Designing a minibinder against the gamma subunit of dissimilatory sulfite reductase

The target, the gamma subunit of dissimilatory-type sulfite reductase from Thermodesulfobacteriota: MEAFTIGNEVAEFSGDGYLLKPELWTEEMAQQIASHVGIANLSENHWVVIHYVRGYWDKNRTSPLISQVSRSTRFRLDQLQALFPMGLARGACRIAGLPKPDGCV

The starting binder, 85 residues long: NNEDEEEEDEEIKERITEEAEFHIPWLQNEMRQDGESEEELMAALTPYAKRIVQQIFKENGLPDPEEIEEYVDFAKELVRRRLSQ

Predicted starting complex, target first:
């Protein structure tokens, strides 16, 4: 189990880089995770997707499919690919501090 | 009754097809990996296809299918063919 500090708190991440305790997530932590995976600054459009996937997880305890993200946020697939070139699982869900999703890419 | 069941089965598969088609461009971008065998691709598609099938049944007010594997296999083969084009 890997642990490191983000901001002033100690947060533990899985070997794959997913936050182990989603309740510890903060938006400051999200920016640090995003910078680590290659997104220097989270734009307003990034935050729309990040908050959608966290809200979906809070309700359903799973990650949405990309079709659900596209329909709910009204971003086209090409816009989502541009926002998260590393994918939904390794991008939006990881930055949102969610457990590693099953059946989400 | 057999005719009614076949019509329901075909309608469900049509809806699965429509949903899966939406995912193809995303999957083409996200699941391309050098050296992956067909078996590795099919294994990676299984949880994804299961999510698609479950979503279709939930969105249409249908109970979880007793034989979900039939629909999962259908979705997997459809996606595999499209990713191979």
């Amino acid at each position: 189990m890997e642990a490191f500090t983000i901001g002033n708190e100690v947060a533990e991440f899985s070997g794959d880089g997913y936050l182990l305790k989603p309740e510890l997530w903060t938006e400051e932590m999200a920016q640090q995770i995003a910078s680590h995976v290659g997104i220097a600054n989270l734009s307003e459009n990034h935050w729309v997707v990040i908050h959608y996937v966290r809200g979906y997880w809070d309700k359903n305890r799973t990650s949405p499919l990309i079709s659900q993200v596209s329909r709910s946020t009204r971003f086209r697939l090409d816009q989502l690919q541009a926002l998260f070139p590393m994918g939904l699982a390794r991008g939006a869900c990881r930055i949102a501090g969610l457990p590693k999703p099953d059946g989400c890419v | 009754n057999n005719e009614d069941e076949e019509e329901e089965d075909e309608e469900i598969k049509e809806r699965i097809t429509e949903e899966a088609e939406f995912h193809i461009p995303w999957l083409q971008n996200e699941m391309r990996q050098d050296g992956e065998s067909e078996e590795e691709l099919m294994a990676a598609l299984t949880p994804y296809a299961k999510r698609i099938v479950q979503q279709i049944f939930k969105e249409n007010g249908l109970p979880d299918p007793e034989e979900i594997e039939e629909y999962v296999d259908f979705a997997k083969e459809l996606v595999r063919r499209r990713l191979s084009q």

The site on the target combined a stretch from Thr62 to Arg71, a largely hydrophobic patch from Leu77 to Leu88, and the C-terminal tail ending at Val105. The binder's first helix presented Glu19, Phe22, His23, Trp26, Asn29 and Glu30, while its second contributed Pro47, Tyr48, Arg51 and Gln55. Every structure and outcome here came from computation, not from an assay.

Each design was compared with the best so far, the working design. All changes were made in the binder, and the contact partners named belong to the target.

1. Phe22Gln was, by prediction, a large loss for binding. The phenyl ring had rested against the target's Ser67, Ser70 and Leu77, and with glutamine the complex could not be modelled reliably. A flexible polar side chain was probably a poor cover for that surface.

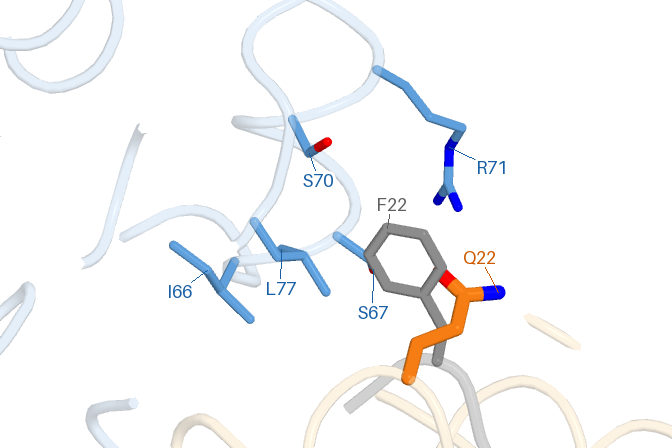
Phe22Gln near target Ile66, Ser67, Ser70, Arg71 and Leu77, with the old side chain gray, the new one orange and the target's residues blue. Here and below, any dashes link polar atoms that lie close in one sampled model; the text goes by what most predictions agree on, which may be fewer bonds.

2. Pro47Asn lowered the predicted affinity. Proline had lain against Gly103 in the target's tail, whereas the variant found no convincing placement. The ring may have mattered as a small nonpolar contact or as a restraint on the binder's backbone.

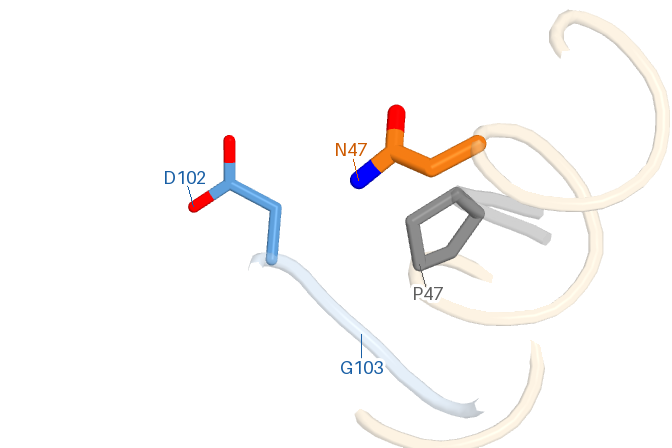
Pro47Asn with target Asp102 and Gly103.

3. Phe22Trp was expected to weaken binding. The position stayed aromatic, yet the binding mode became uncertain. I suspect the space beside Ser67, Ser70 and Leu77 suited a single ring better than the bulkier indole.

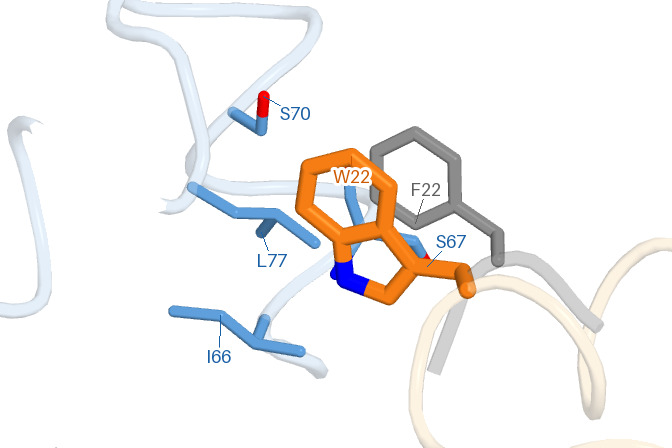
Phe22Trp, laid onto the earlier design's pose, with target Ile66, Ser67, Ser70 and Leu77.

4. Arg51Met came out as a severe loss in the model. Arginine had hydrogen-bonded to the backbone of Ser63 while lying against Leu65 and Gly103; the variant gave no dependable complex. Methionine offers a long nonpolar chain but cannot donate that bond, which suggests the guanidinium group mattered.

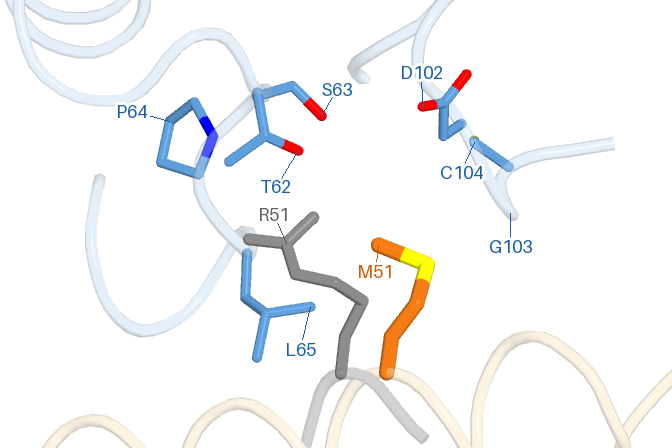
Arg51Met with target Thr62, Ser63, Pro64, Leu65, Asp102, Gly103 and Cys104.

5. Asn29Trp raised the predicted affinity and was carried forward. Asparagine had touched only Gln81, whereas tryptophan also covered Pro85 and Gly87. A proline ring and an exposed glycine backbone make good seats for an indole, which likely explains the gain. The binder's Arg51 also traded its Gly103 contact for a hydrogen bond to the Asp102 backbone.

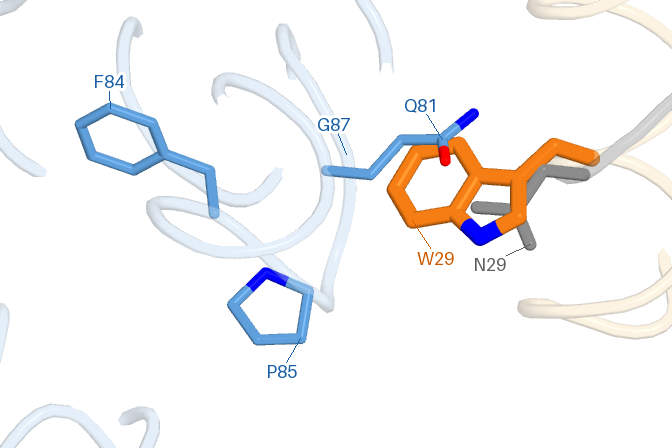
Asn29Trp with target Gln81, Phe84, Pro85 and Gly87.

6. His23Tyr with Trp26Val was expected to weaken binding sharply. Histidine had sat against Leu65, Ile66 and Ser67, hydrogen-bonding to the last, and tryptophan had spanned Ile66, Leu80, Gln81, Gly87 and Leu88. The pair left no credible pose. Valine could hardly fill the indole's place, but the blame could not be divided between the changes.

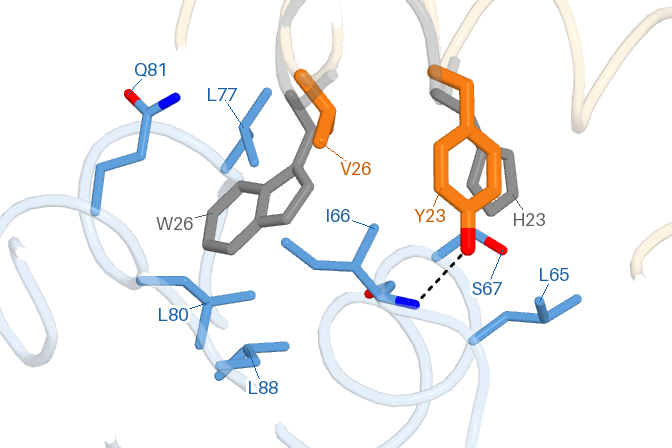
Trp26Val and His23Tyr with target Leu65, Ile66, Ser67, Leu77, Leu80, Gln81 and Leu88.

7. Glu19Gln was a heavy predicted loss. Glutamate had made a hydrogen bond to Ser67 and a salt bridge with Arg71, and the variant could not be placed with confidence. Since glutamine is nearly the same shape, the missing charge was a plausible cause.

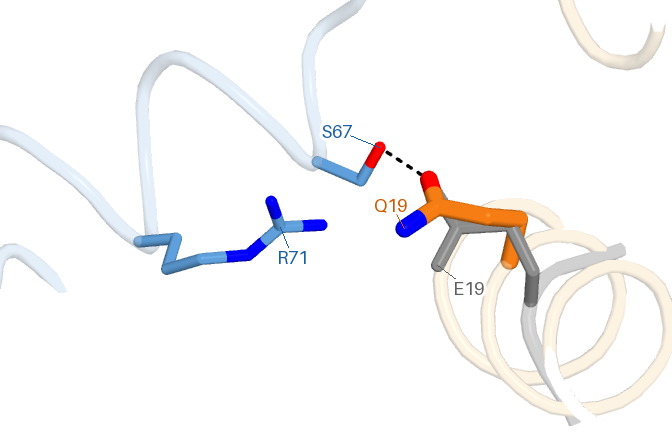
Glu19Gln with target Ser67 and Arg71.

8. Tyr48Phe improved the computed affinity and joined Trp29 in the working design. Tyrosine had lain on Gly103; without the hydroxyl, the ring settled against Leu65 and Val105, nonpolar neighbors that presumably suited it better. Elsewhere, the binder's Leu27 reached Val105 and its Ser37 hydrogen-bonded to Arg90, while Arg51 let go of Asp102.

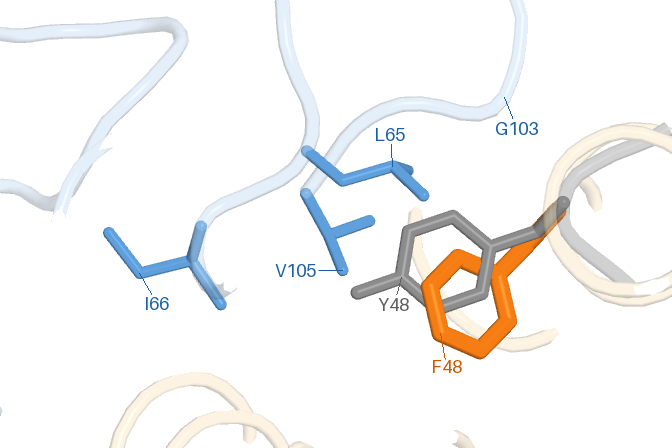
Tyr48Phe with target Leu65, Ile66, Gly103 and Val105.

9. Glu19Asp was expected to weaken binding greatly. Aspartate kept the hydrogen bond to Ser67 but lost the salt bridge with Arg71. The binder's Trp26 also slipped off Leu77, and its Ser37 off Arg90. Charge alone seemed insufficient without glutamate's reach.

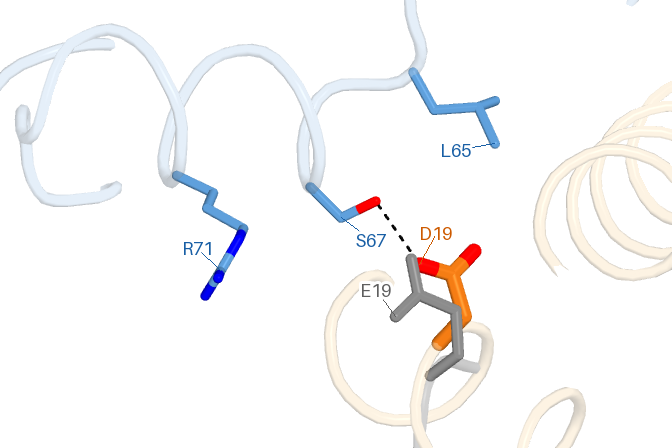
Glu19Asp with target Leu65, Ser67 and Arg71.

10. Gln33Arg made little difference to predicted binding and was not kept. Glutamine had only grazed Pro85, whereas arginine hydrogen-bonded to its backbone and lay along Met86. That brought a positive charge close to the target's Arg90, however, and the binder's Trp26, Leu27 and Ser37 lost contact with Leu88, Val105 and Arg90, respectively. Gains and costs may have cancelled.

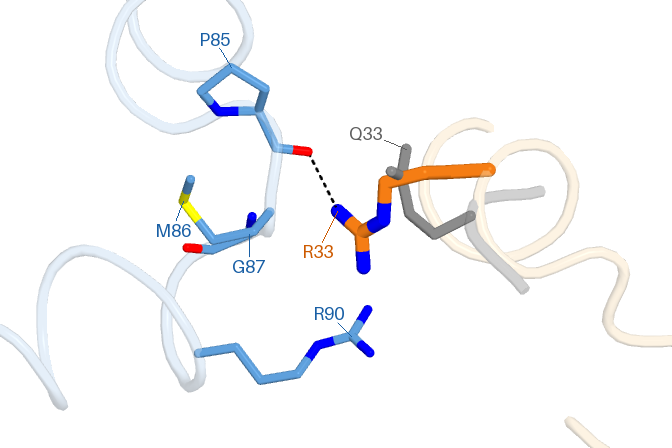
Gln33Arg with target Pro85, Met86, Gly87 and Arg90.

11. His23Lys cut the predicted affinity steeply, and the model no longer settled on a complex. The compact imidazole had fitted against Leu65, Ile66 and Ser67 while hydrogen-bonding to the serine. A long, charged lysine probably could not reproduce that fit.

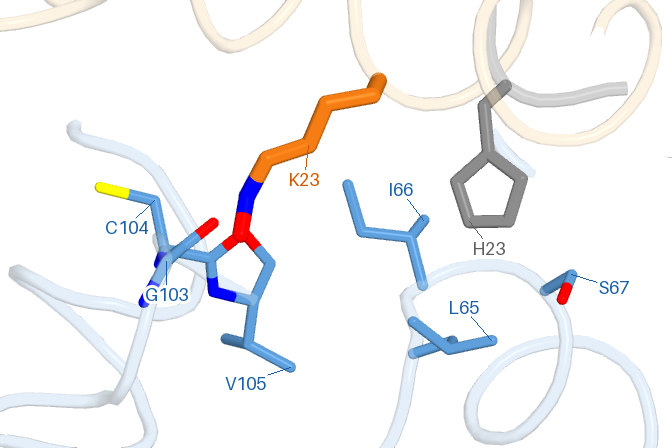
His23Lys with target Leu65, Ile66, Ser67, Gly103, Cys104 and Val105.

12. Glu19Leu was expected to weaken binding. Leucine merely brushed Ser67 and could make neither the hydrogen bond nor the salt bridge with Arg71; the binder's Ser37 also lost its bond to Arg90. The contacts did not explain why this cost less than glutamine or aspartate had.

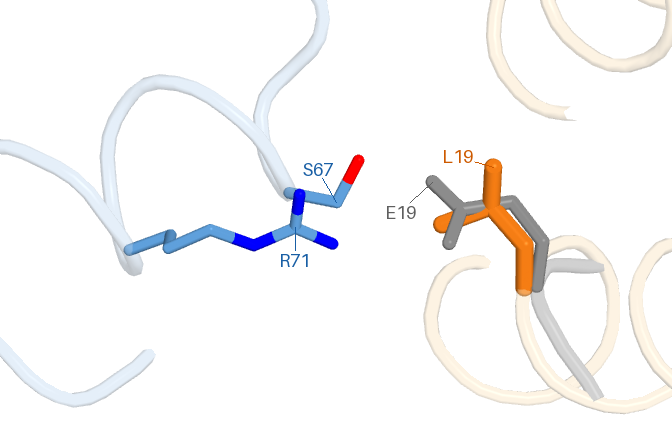
Glu19Leu with target Ser67 and Arg71.

13. Gln33Arg with Gln55Glu was a predicted gain, and both entered the working design. Arg33 again met Pro85 and Met86, close to Arg90. Gln55 had engaged only Gln68, whereas glutamate hydrogen-bonded to both Gln68 and Tyr56 and lay against Leu65. The binder's Arg51 also bonded to Tyr56 and its Glu30 touched Val105, although its His23 and Ser37 lost their hydrogen bonds and its Phe48 left Leu65. Because Gln33Arg alone had been neutral, the richer polar network around Glu55 probably made the difference, perhaps with help from Arg33.

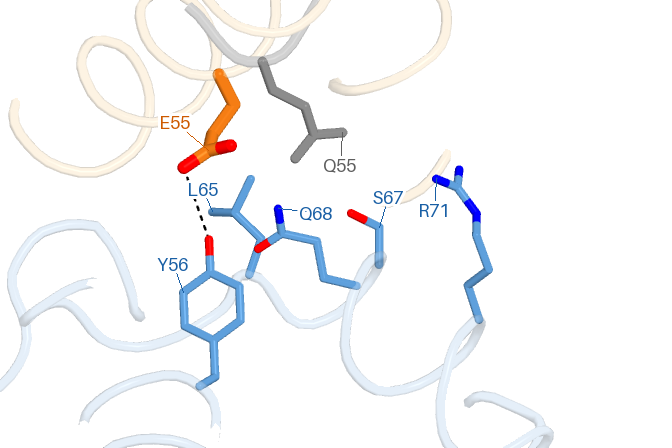
Gln55Glu with target Tyr56, Leu65, Ser67, Gln68 and Arg71.

14. Glu19Asp, tried on this newer background, reduced the computed affinity. Here glutamate showed only the Ser67 hydrogen bond, which aspartate preserved, so the local contacts did not account for the drop. Farther away, the binder's Arg51 lost its bond to Tyr56 and its Pro47 gained contact with Gly103.

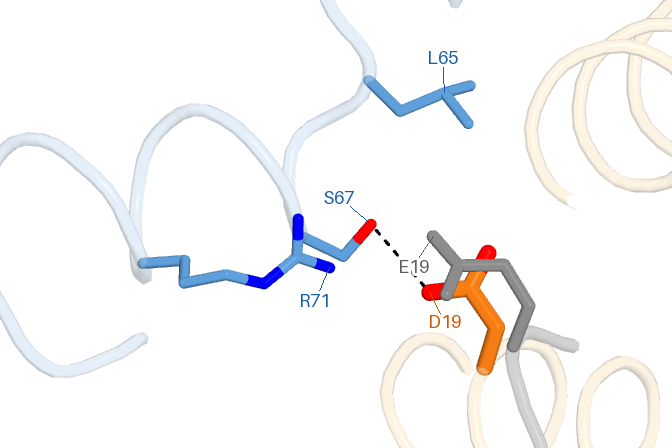
Glu19Asp with target Leu65, Ser67 and Arg71.

15. Asp34Phe was expected to weaken binding. Aspartate had formed a salt bridge with Arg90, which phenylalanine gave up to lie on Met86 and Gly87. The binder's Arg33 moved away from Met86 and Arg90, and its Glu30 left Val105. The new nonpolar contact apparently did not repay these losses.

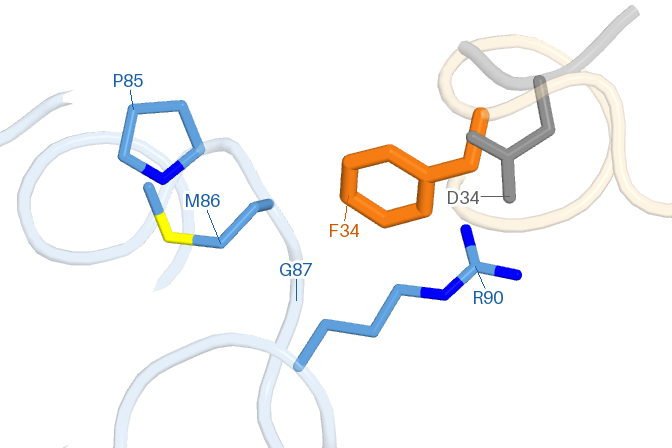
Asp34Phe with target Pro85, Met86, Gly87 and Arg90.

16. Phe22Leu was a loss in the model. Where the ring had pressed on Ser67, Ser70 and Leu77, leucine only skimmed Ser67, Arg71 and Leu77. The binder's His23 regained its Ser67 hydrogen bond and its Phe48 shifted from Val105 to Leu65. Hydrophobicity without the flat ring seemed inadequate.

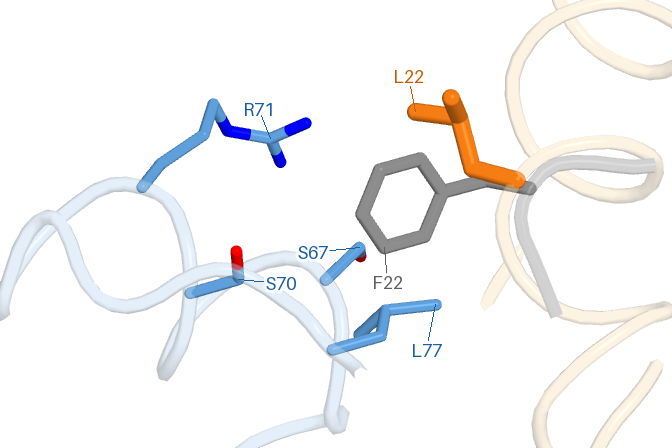
Phe22Leu with target Ser67, Ser70, Arg71 and Leu77.

17. His23Lys with Ala44Lys lowered the predicted affinity. Lys23 kept Ile66 and hydrogen-bonded to the Val105 backbone but gave up Leu65 and Ser67. Lys44 just reached Gly103, where alanine had made no lasting contact. The binder's Phe22 and Phe48 picked up Ile66 and Leu65, but its Glu30 and Phe48 left Val105, and its Arg51 lost a bond to Thr62. Design 11 made Lys23 the likelier cause, though Lys44 was never tested alone.

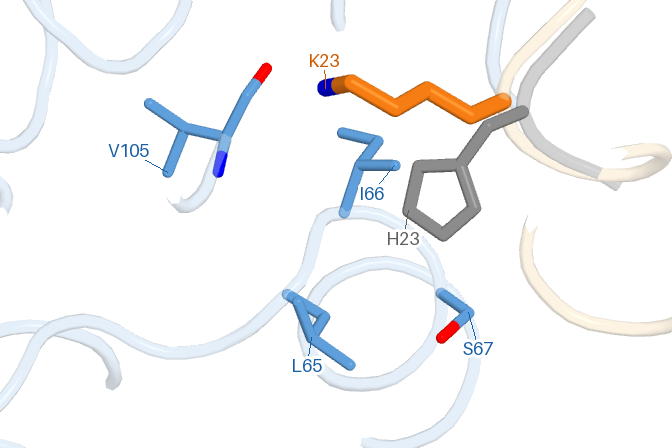
His23Lys with target Leu65, Ile66, Ser67 and Val105.

18. Phe22Ile was expected to weaken binding substantially. Of the ring's partners, isoleucine retained Ser67 but not Ser70 or Leu77. The binder's His23 recovered its hydrogen bond, while its Phe48 lost Val105. The short, branched side chain probably could not span the site.

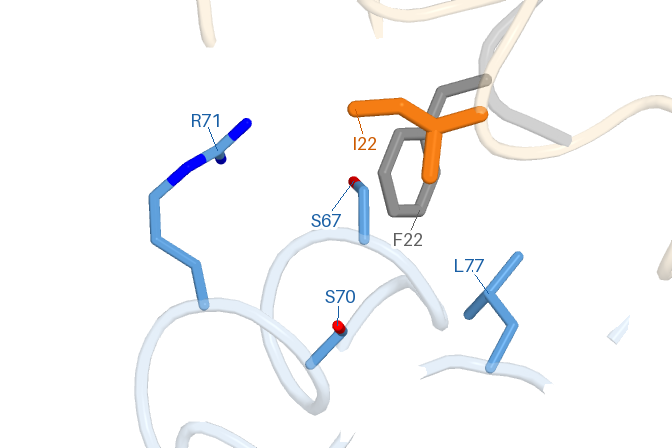
Phe22Ile with target Ser67, Ser70, Arg71 and Leu77.

19. Glu19Asp with Asp34Phe was a large predicted loss. The original residues had held Ser67 and Arg90 at opposite ends of the first helix's binding face, and the double variant had no trustworthy pose. Each change had been unfavorable alone, and their costs appeared to accumulate.

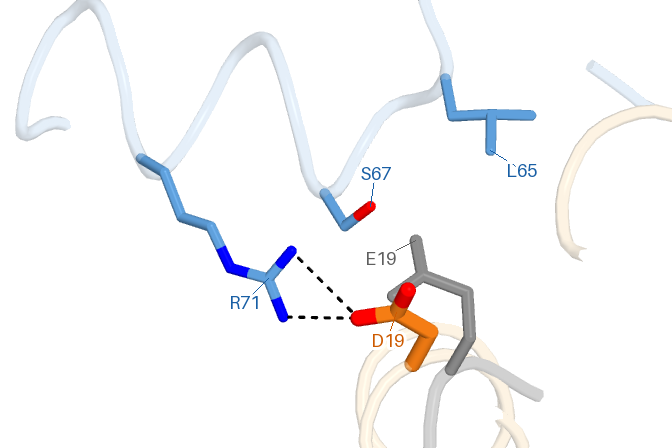
Glu19Asp with target Leu65, Ser67 and Arg71.

The best overall was design 13, carrying Asn29Trp, Gln33Arg, Tyr48Phe and Gln55Glu. Its interface was modelled with confidence, and it was predicted to bind far better than the start.

The final sequence: NNEDEEEEDEEIKERITEEAEFHIPWLQWEMRRDGESEEELMAALTPFAKRIVQEIFKENGLPDPEEIEEYVDFAKELVRRRLSQ

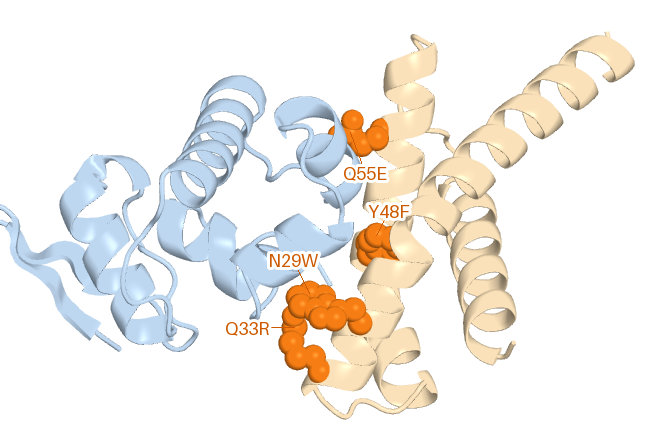
The whole final complex, with the target pale blue, the binder pale orange and the side chains that differ from the start as orange spheres.

The predictions favored a row of ring side chains along the binder's first helix: Phe22 on the target's Ser67, Ser70 and Leu77, His23 on Leu65 to Ser67, Trp26 across Ile66, Leu77, Leu80 and Gln81, and Trp29 over Pro85 and Gly87. Trp26, though, was never changed by itself. Acids suited both ends of this row, with Glu19 at Ser67 and Asp34 at Arg90, while Arg33 was tolerated. On the second helix, the models preferred Pro47 and Phe48 against the target's tail, and Arg51 and Glu55 hydrogen-bonding around Tyr56 and Gln68, with Arg51 also reaching Thr62 and the Ser63 backbone.

The predictions argued against a larger, aliphatic or polar replacement for Phe22, lysine at 23, asparagine at 47, shortening or neutralizing Glu19, and exchanging Asp34 or Arg51 for a hydrophobic residue. They favored leaving those anchors intact and extending the contacts around them.